Design review of an antibody Fv against Ambispora 1969_t:CDS:1

The starting design was an antibody Fv modelled against a largely helical site on 1969_t:CDS:1 from Ambispora. The target sequence may represent a single domain of that protein.

Target: MSHLRPNIQKRPFTENEKRAIISMYLRYGPSWTLIASNLPGRSALMVKNFWYNMDERVRIRVKMSIARLI

Starting design: VH: QVQLQESGPGLVKPSQTLSLTCTVSGYPINNRYVWNWIRQHPGKGLEWIGYILDEERISYNPSLKSRVTISRDTSKNQFSLKLSSVTAADTAVYYCARERLYDRYWGQGTLVTVSS VL: DVVMTQSPLSLPVTLGQPASISCRSSQSVIDIVGFNRLEWFQQRPGQSPRLLIYGGSSRASGVPDRFSGSGSGTDFTLKISRVEAEDVGVYYCYQSLLSPSTFGQGTKLEIK

This is the structural model for those sequences.
Amino acid sequence: MSHLRPNIQKRPFTENEKRAIISMYLRYGPSWTLIASNLPGRSALMVKNFWYNMDERVRIRVKMSIARLI
Amino acid sequence: QVQLQESGPGLVKPSQTLSLTCTVSGYPINNRYVWNWIRQHPGKGLEWIGYILDEERISYNPSLKSRVTISRDTSKNQFSLKLSSVTAADTAVYYCARERLYDRYWGQGTLVTVSS
Amino acid sequence: DVVMTQSPLSLPVTLGQPASISCRSSQSVIDIVGFNRLEWFQQRPGQSPRLLIYGGSSRASGVPDRFSGSGSGTDFTLKISRVEAEDVGVYYCYQSLLSPSTFGQGTKLEIK
């Protein structure tokens, strides 16, 4: 077991990062590369996984918010 | 160092199509940024025209949607604006711009006059 | 469309004095996670616009700390603590929450 490996790629998203992901999704949709480009140390895959690991009810609320803004 | 430069005809006749190209140097056009067109009317404010992220994700100002097309050619590192059926109301300085959430970078702008 | 209304439209200021520009939106520009989709741009004479403030209150990279933004929802203010000669130009607020994204009319700042 490697206990000396840095865990930077697995660190939890901060609350500010979570809000930024949702805010950018509201404007640009599932543009993971674009969203991640605004989050230092985060990849598109990490952002995509965060979105899909969210409670499905939260995702539905965000998507319904987009429909009301259009 | 990134540079965006608008190019195209400075004078367009009414009813014709306005066609502009933004040439990007120092950074490849990709989907890490959104690529915008904005215009500034003489003596008036700024108006957002639309953006392209990639060929599947393009957004237009509803007021212009029936007349506007934005496209890109990544092999030339360019993206383009076409605005059909122009009138004098389309006279403006046209800007291209690179955008993400926390930064904006604008080209120099190019004046397009629509006149008989 | 969301109407962005700036006040004043013309702002003569004495060098070294503060300046304040108001921006009001016809609808709230705060998103469901509390982010204000409100930016301020500066356009110096003969130049293209430059981002000053994003998120209503955060300074963009390279922007002097004499520039500050405040407000939330529908009412926003740009302040310059001490106006310098290089601050001459037109200032625009901009919302990007609701399509189409819209700009204010601009406020022309000039030295009197």

Numbering runs sequentially along each chain rather than by an antibody scheme. Binder residues are marked VH or VL, and unmarked residues belong to the target. All structures were computed, and every effect on binding is a judgment from a model's scoring of the predicted interface, with nothing measured.

VH lay mainly over the target from Y28 to N38, with VH E99 forming a salt bridge to R27 and a hydrogen bond to Y28. VL covered the stretch from R19 to R27 and reached across to V62, S65 and L69. Each round altered the best design so far, called the parent.

Round 1 tried VL R37L, and predicted binding was greatly reduced. In the parent, this CDR-L1 arginine hydrogen bonded to both the side chain and backbone of S23 and lay against R27 despite their like charges. The variant could not be placed reliably on the target. Leucine cannot make those hydrogen bonds, which probably mattered more than any relief from repulsion.

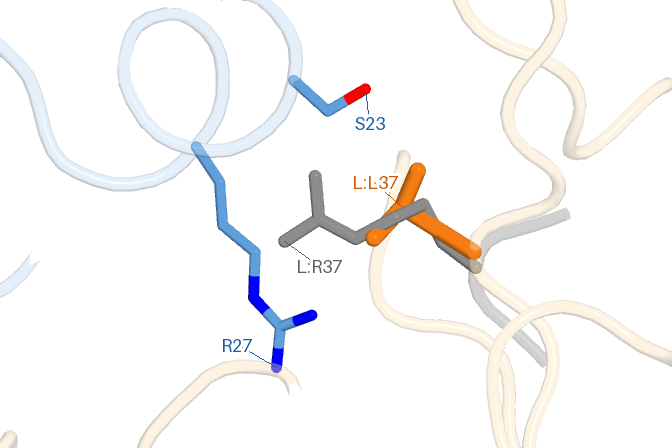
VL R37L beside S23 and R27, with the old side chain in gray, the new one in orange and target residues in blue. Only one of the repeated predictions is pictured each time, with dashes for its possible hydrogen bonds; the text counts only contacts that most of the models share.

Round 2 combined VH R100K + VL R37V and scored below the parent. In CDR-H3, lysine preserved the arginine's hydrogen bond to the S37 backbone and its contact with N38. The valine still touched R27 but made no bonds to S23. That loss is the likelier cause given round 1, although neither change was tested alone.

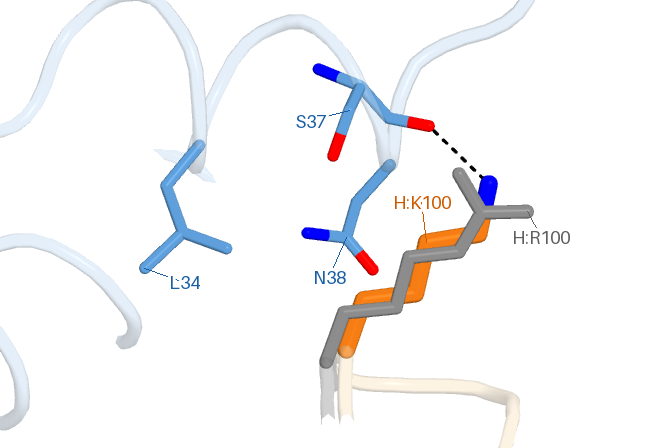
VH R100K with target L34, S37 and N38.

With VL D31R in round 3, predicted binding was essentially unchanged, and the parent stayed. The CDR-L1 aspartate had hydrogen bonded to S23 and rested on L26, whereas arginine found no lasting partner. The VH E99 salt bridge also disappeared. New contacts, including VH W48 with R27 and VL F35 with R19, may have offset these losses.

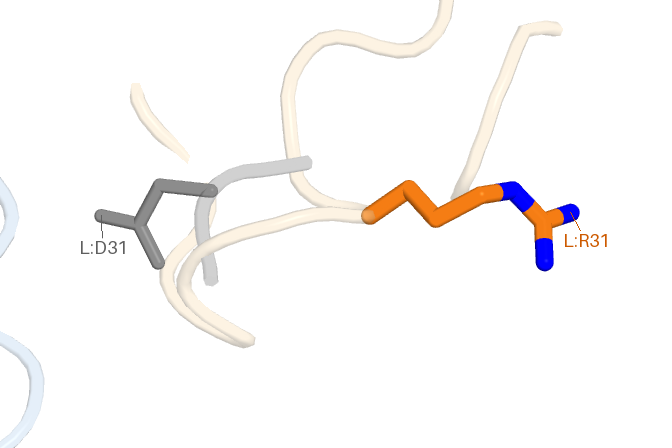
VL D31R, with the old binder laid onto the new pose and no target residue near enough to draw.

In round 4, VH N31Q gave a much poorer predicted binder. The CDR-H1 asparagine had sat against T33, with a main-chain hydrogen bond to the L34 backbone. Glutamine kept neither interaction, and VH V34 and VH L53 also came away from L34. The amide chemistry was the same, so the added length probably disturbed how the loop sat.

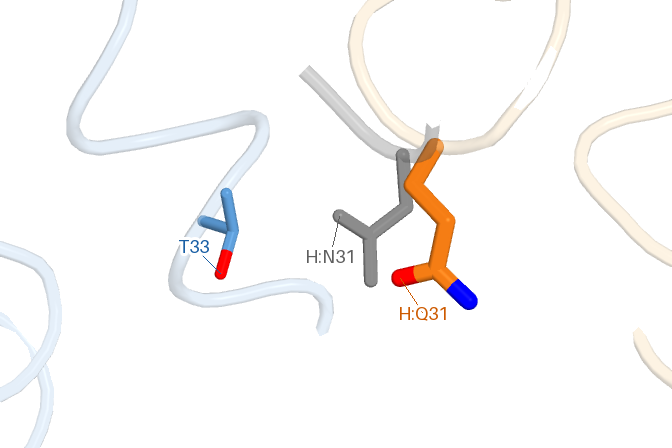
VH N31Q with target T33.

Round 5 made VH V34Q + VH Y51D, which scored far below the parent. Both original residues had packed against Y28, and the valine also met L34. The model found no dependable arrangement for the variant. Polar replacements plausibly suited this aromatic and aliphatic patch badly, but their separate effects are unknown.

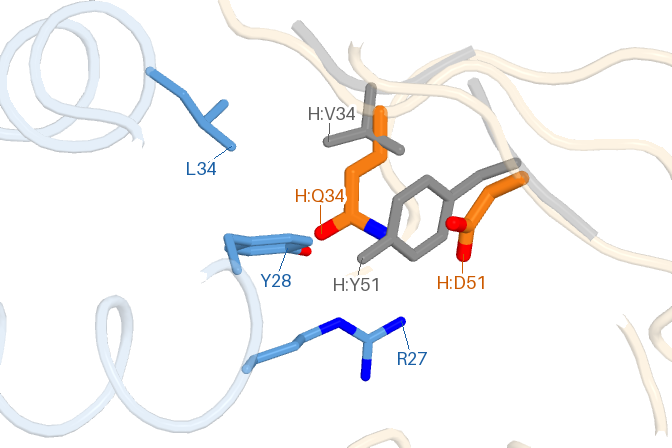
VH V34Q + VH Y51D laid onto the parent's pose, with target R27, Y28 and L34.

Round 6 tested VH N31R, and predicted binding was reduced. Like glutamine, arginine gave up the T33 contact and the backbone bond to L34, though this time the neighbouring contacts survived. Both results suggest that the position favoured the shorter asparagine.

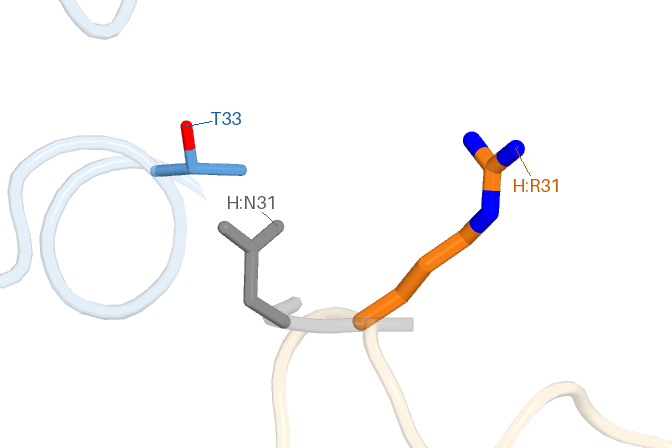
VH N31R with target T33.

In round 7, VH V34A + VL L98V improved predicted binding and became the parent. The CDR-H1 alanine only grazed Y28 and L34, while the CDR-L3 valine kept the leucine's contact with L69. VH Y51 gained a hydrogen bond to the R27 backbone and VH E99 settled against Y28, although VL S96 lost a hydrogen bond to R27. Smaller side chains may have let their neighbours seat better, but neither change can be credited alone.

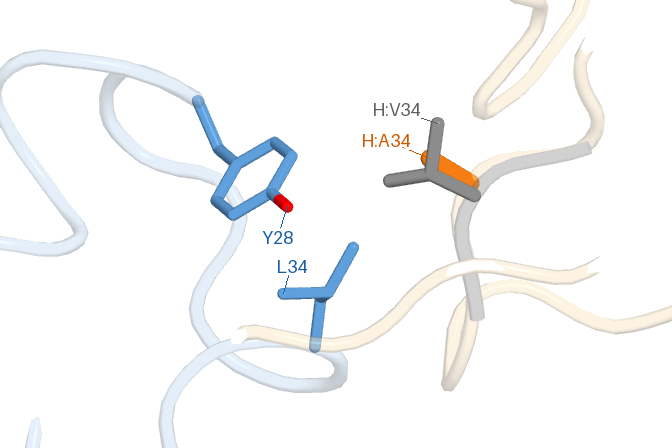
VH V34A with target Y28 and L34.

Round 8 introduced VH Y102I + VL Y94R and scored far below the new parent. The tyrosines had been in only marginal contact, with N38 and R27 respectively. The isoleucine gained a hydrogen bond to N38 through its backbone, but the CDR-L3 arginine put positive charge beside R27, and VH E99 lost its packing against Y28. Repulsion is a reasonable explanation, though the pairing leaves it unproven.

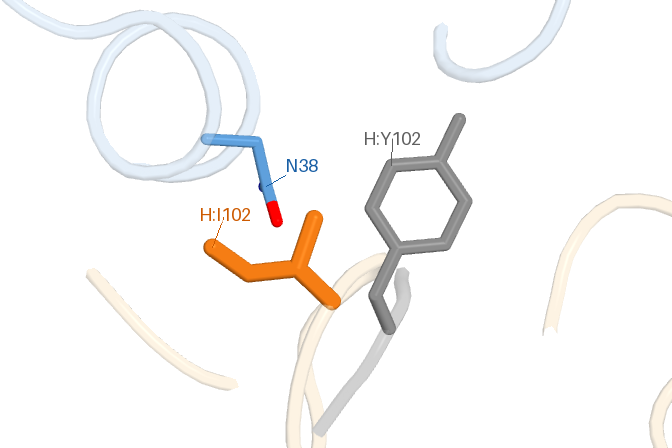
VH Y102I with target N38.

VH E99R, in round 9, sharply reduced predicted binding. This CDR-H3 glutamate had paired with R27 while both hydrogen bonding to and lying against Y28. No convincing complex emerged with arginine, presumably because an attraction at the centre of the site had become a repulsion.

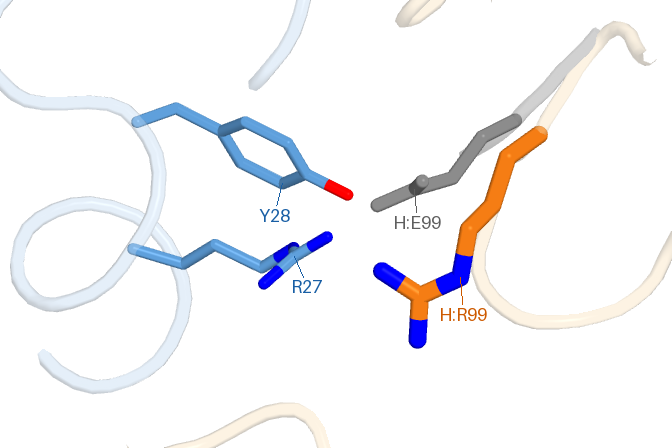
VH E99R laid onto the parent's pose, with target R27 and Y28.

Round 10 paired VH L101E + VL S99A, scored level with the parent and was not carried forward. Glutamate retained the leucine's contact with M24 and its backbone bond to N38, and alanine retained the serine's main-chain bond to L69. Bonds made through the backbone can survive a side-chain swap, which may explain the tolerance. VL I32 lost contact with I22, V62 and S65 at no evident net cost.

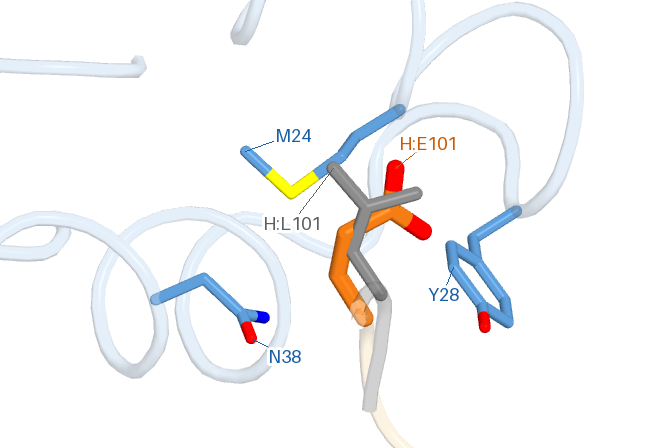
VH L101E with target M24, Y28 and N38.

Round 11 tried VH L101N, which was a better predicted binder and became the parent. Asparagine stayed against M24, but its backbone hydrogen bonded to Y28 instead of N38, and neighbouring VH R100 gained contact with L34. Since leucine and glutamate had both bonded to N38, the compact, neutral amide may have encouraged a better-fitting CDR-H3 shape.

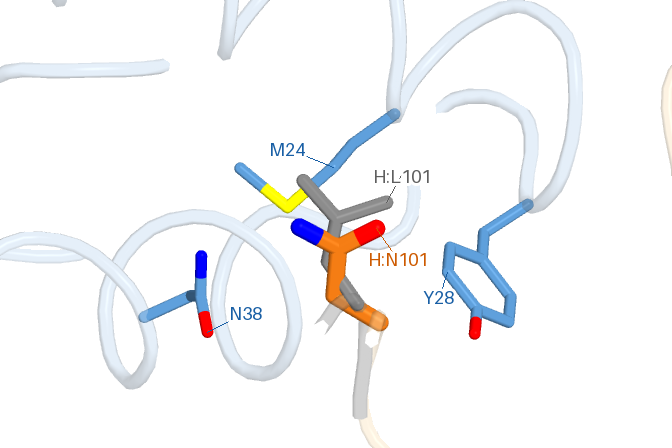
VH L101N with target M24, Y28 and N38.

In round 12, VH R32K left predicted binding about unchanged and was not kept. The CDR-H1 arginine had touched S37 and bonded to it through its backbone. Lysine lost that bond but lay against both T33 and S37, apparently an even trade between two long, basic side chains.

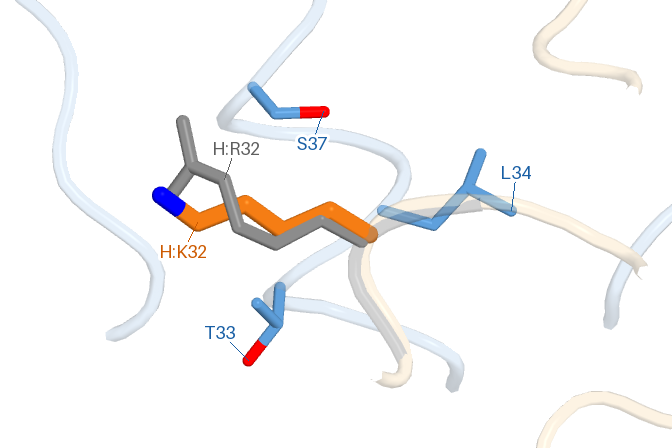
VH R32K with target T33, L34 and S37.

Round 13 brought VH L53T + VL L97I, which scored about the same as the parent and did not replace it. In CDR-H2, threonine maintained contact with L34 and added a hydrogen bond to S31. In CDR-L3, isoleucine lost the leucine's hold on L69, and the bonds from VL S99 to L69 and VL S101 to R27 went too. A gain in VH may have cancelled a loss in VL.

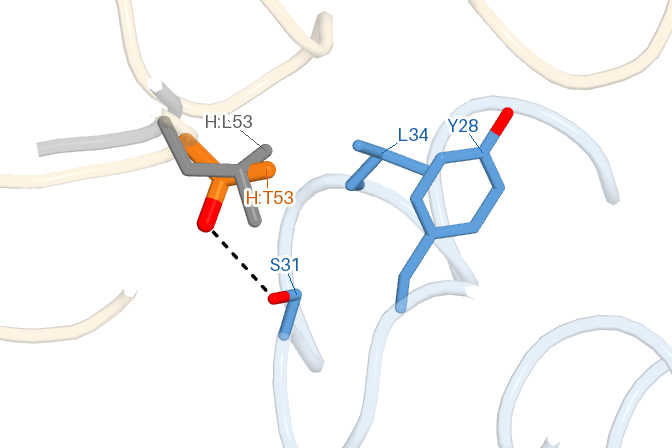
VH L53T with target Y28, S31 and L34.

VH E99Y + VL V33A, in round 14, made a far poorer predicted binder. Tyrosine removed the charge that paired with R27, and alanine trimmed a CDR-L1 valine that had covered R19, I22 and S23. The variant's placement was too uncertain to read contacts from. Round 9 points to loss of the glutamate as a likely cause, although the alanine may have contributed.

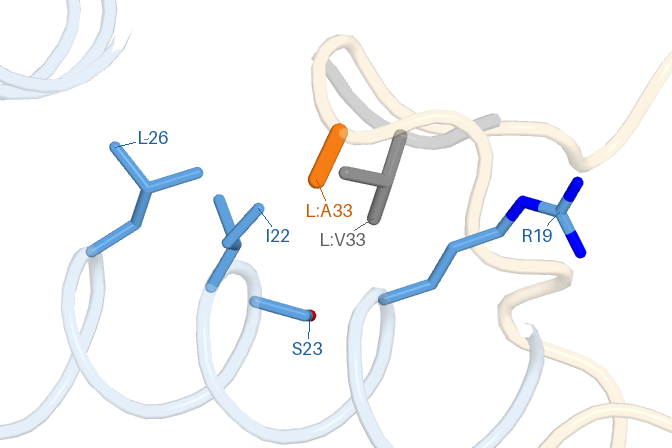
VL V33A with target R19, I22, S23 and L26.

Round 15 tested VL I32W + VL L97V, and predicted binding fell steeply. In the parent, VL I32 lay against R61 and VL L97 against L69. The model could not settle the variant on the target with confidence. Tryptophan may have been too bulky for the space beside the target helices, or valine too short to reach L69, but no contacts were available to check either idea.

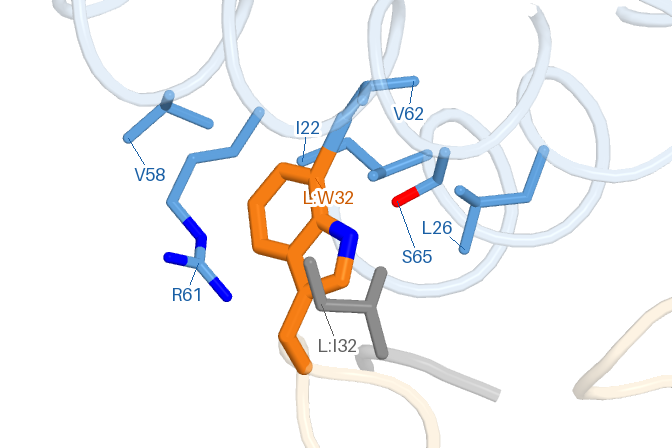
VL I32W with target I22, L26, V58, R61, V62 and S65.

In round 16, VL F35N + VL P100I scored above the parent and was kept. The CDR-L1 phenylalanine had hardly reached S23, whereas asparagine hydrogen bonded to it. In CDR-L3, isoleucine met I70 where proline had had no stable contact. VL Y94 also gained a hydrogen bond to R27, while VH Y51 lost its packing against Y28. Each new side chain matched its partner, amide to hydroxyl and aliphatic to aliphatic, so either or both could have helped.

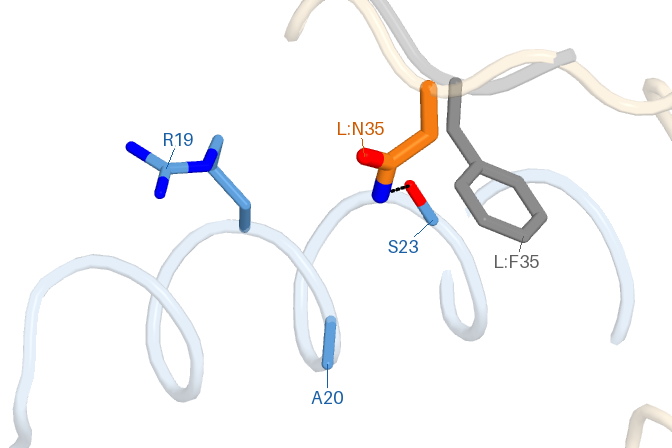
VL F35N with target R19, A20 and S23.

The best design overall came from round 16 and carried VH V34A + VH L101N + VL F35N + VL L98V + VL P100I. It was a far better predicted binder than the starting design, and its interface was modelled with confidence.

Final design: VH: QVQLQESGPGLVKPSQTLSLTCTVSGYPINNRYAWNWIRQHPGKGLEWIGYILDEERISYNPSLKSRVTISRDTSKNQFSLKLSSVTAADTAVYYCARERNYDRYWGQGTLVTVSS VL: DVVMTQSPLSLPVTLGQPASISCRSSQSVIDIVGNNRLEWFQQRPGQSPRLLIYGGSSRASGVPDRFSGSGSGTDFTLKISRVEAEDVGVYYCYQSLVSISTFGQGTKLEIK

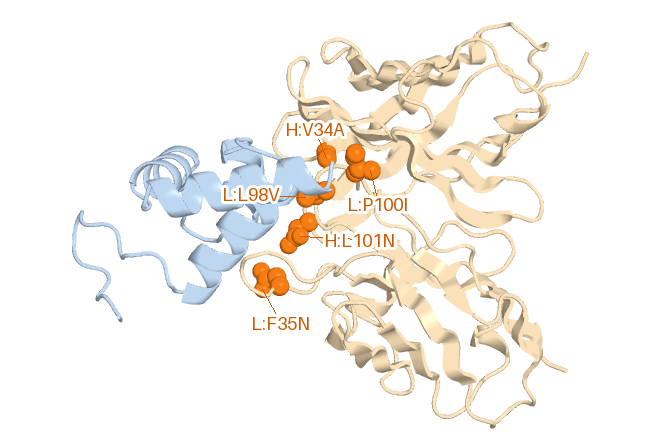
The whole final complex, with the target in pale blue, the binder in pale orange and side chains that differ from the start as orange spheres.

The predictions favour a binder built around target R27 and Y28. An acidic side chain at VH 99 is the clearest preference, with glutamate engaging both. Around it, VH Y51, VL Y94, VL S101 and the backbone of VL V98 offer neutral hydrogen bonds to R27. Asparagine is preferred at VH 101, where it touches M24 and bonds to Y28 through its backbone, and it was the only improvement traced to a single change. Alanine suits VH 34, on the evidence of a paired change.

On either side of that centre, the predictions favour asparagine at VH 31 against T33 and hydrogen-bonding partners for S23, supplied in the final design by VL D31 and VL N35. Medium-sized aliphatic side chains suit the hydrophobic patches: VL I32 and VL V33 around I22, and VL L97, VL V98 and VL I100 over L69 and I70. Arginine remains the best-supported choice at VL 37, although it no longer bonded to S23 in the final model. VH 32 and VL 31 each tolerated the one substitution tried.

The predictions argue against removing the acid at VH 99, lengthening VH 31 or making VL 37 aliphatic. Less firmly, because the changes came in pairs, they also disfavour positive charge at VL 94, strongly polar replacements at VH 34 and VH 51, and a bulky aromatic at VL 32.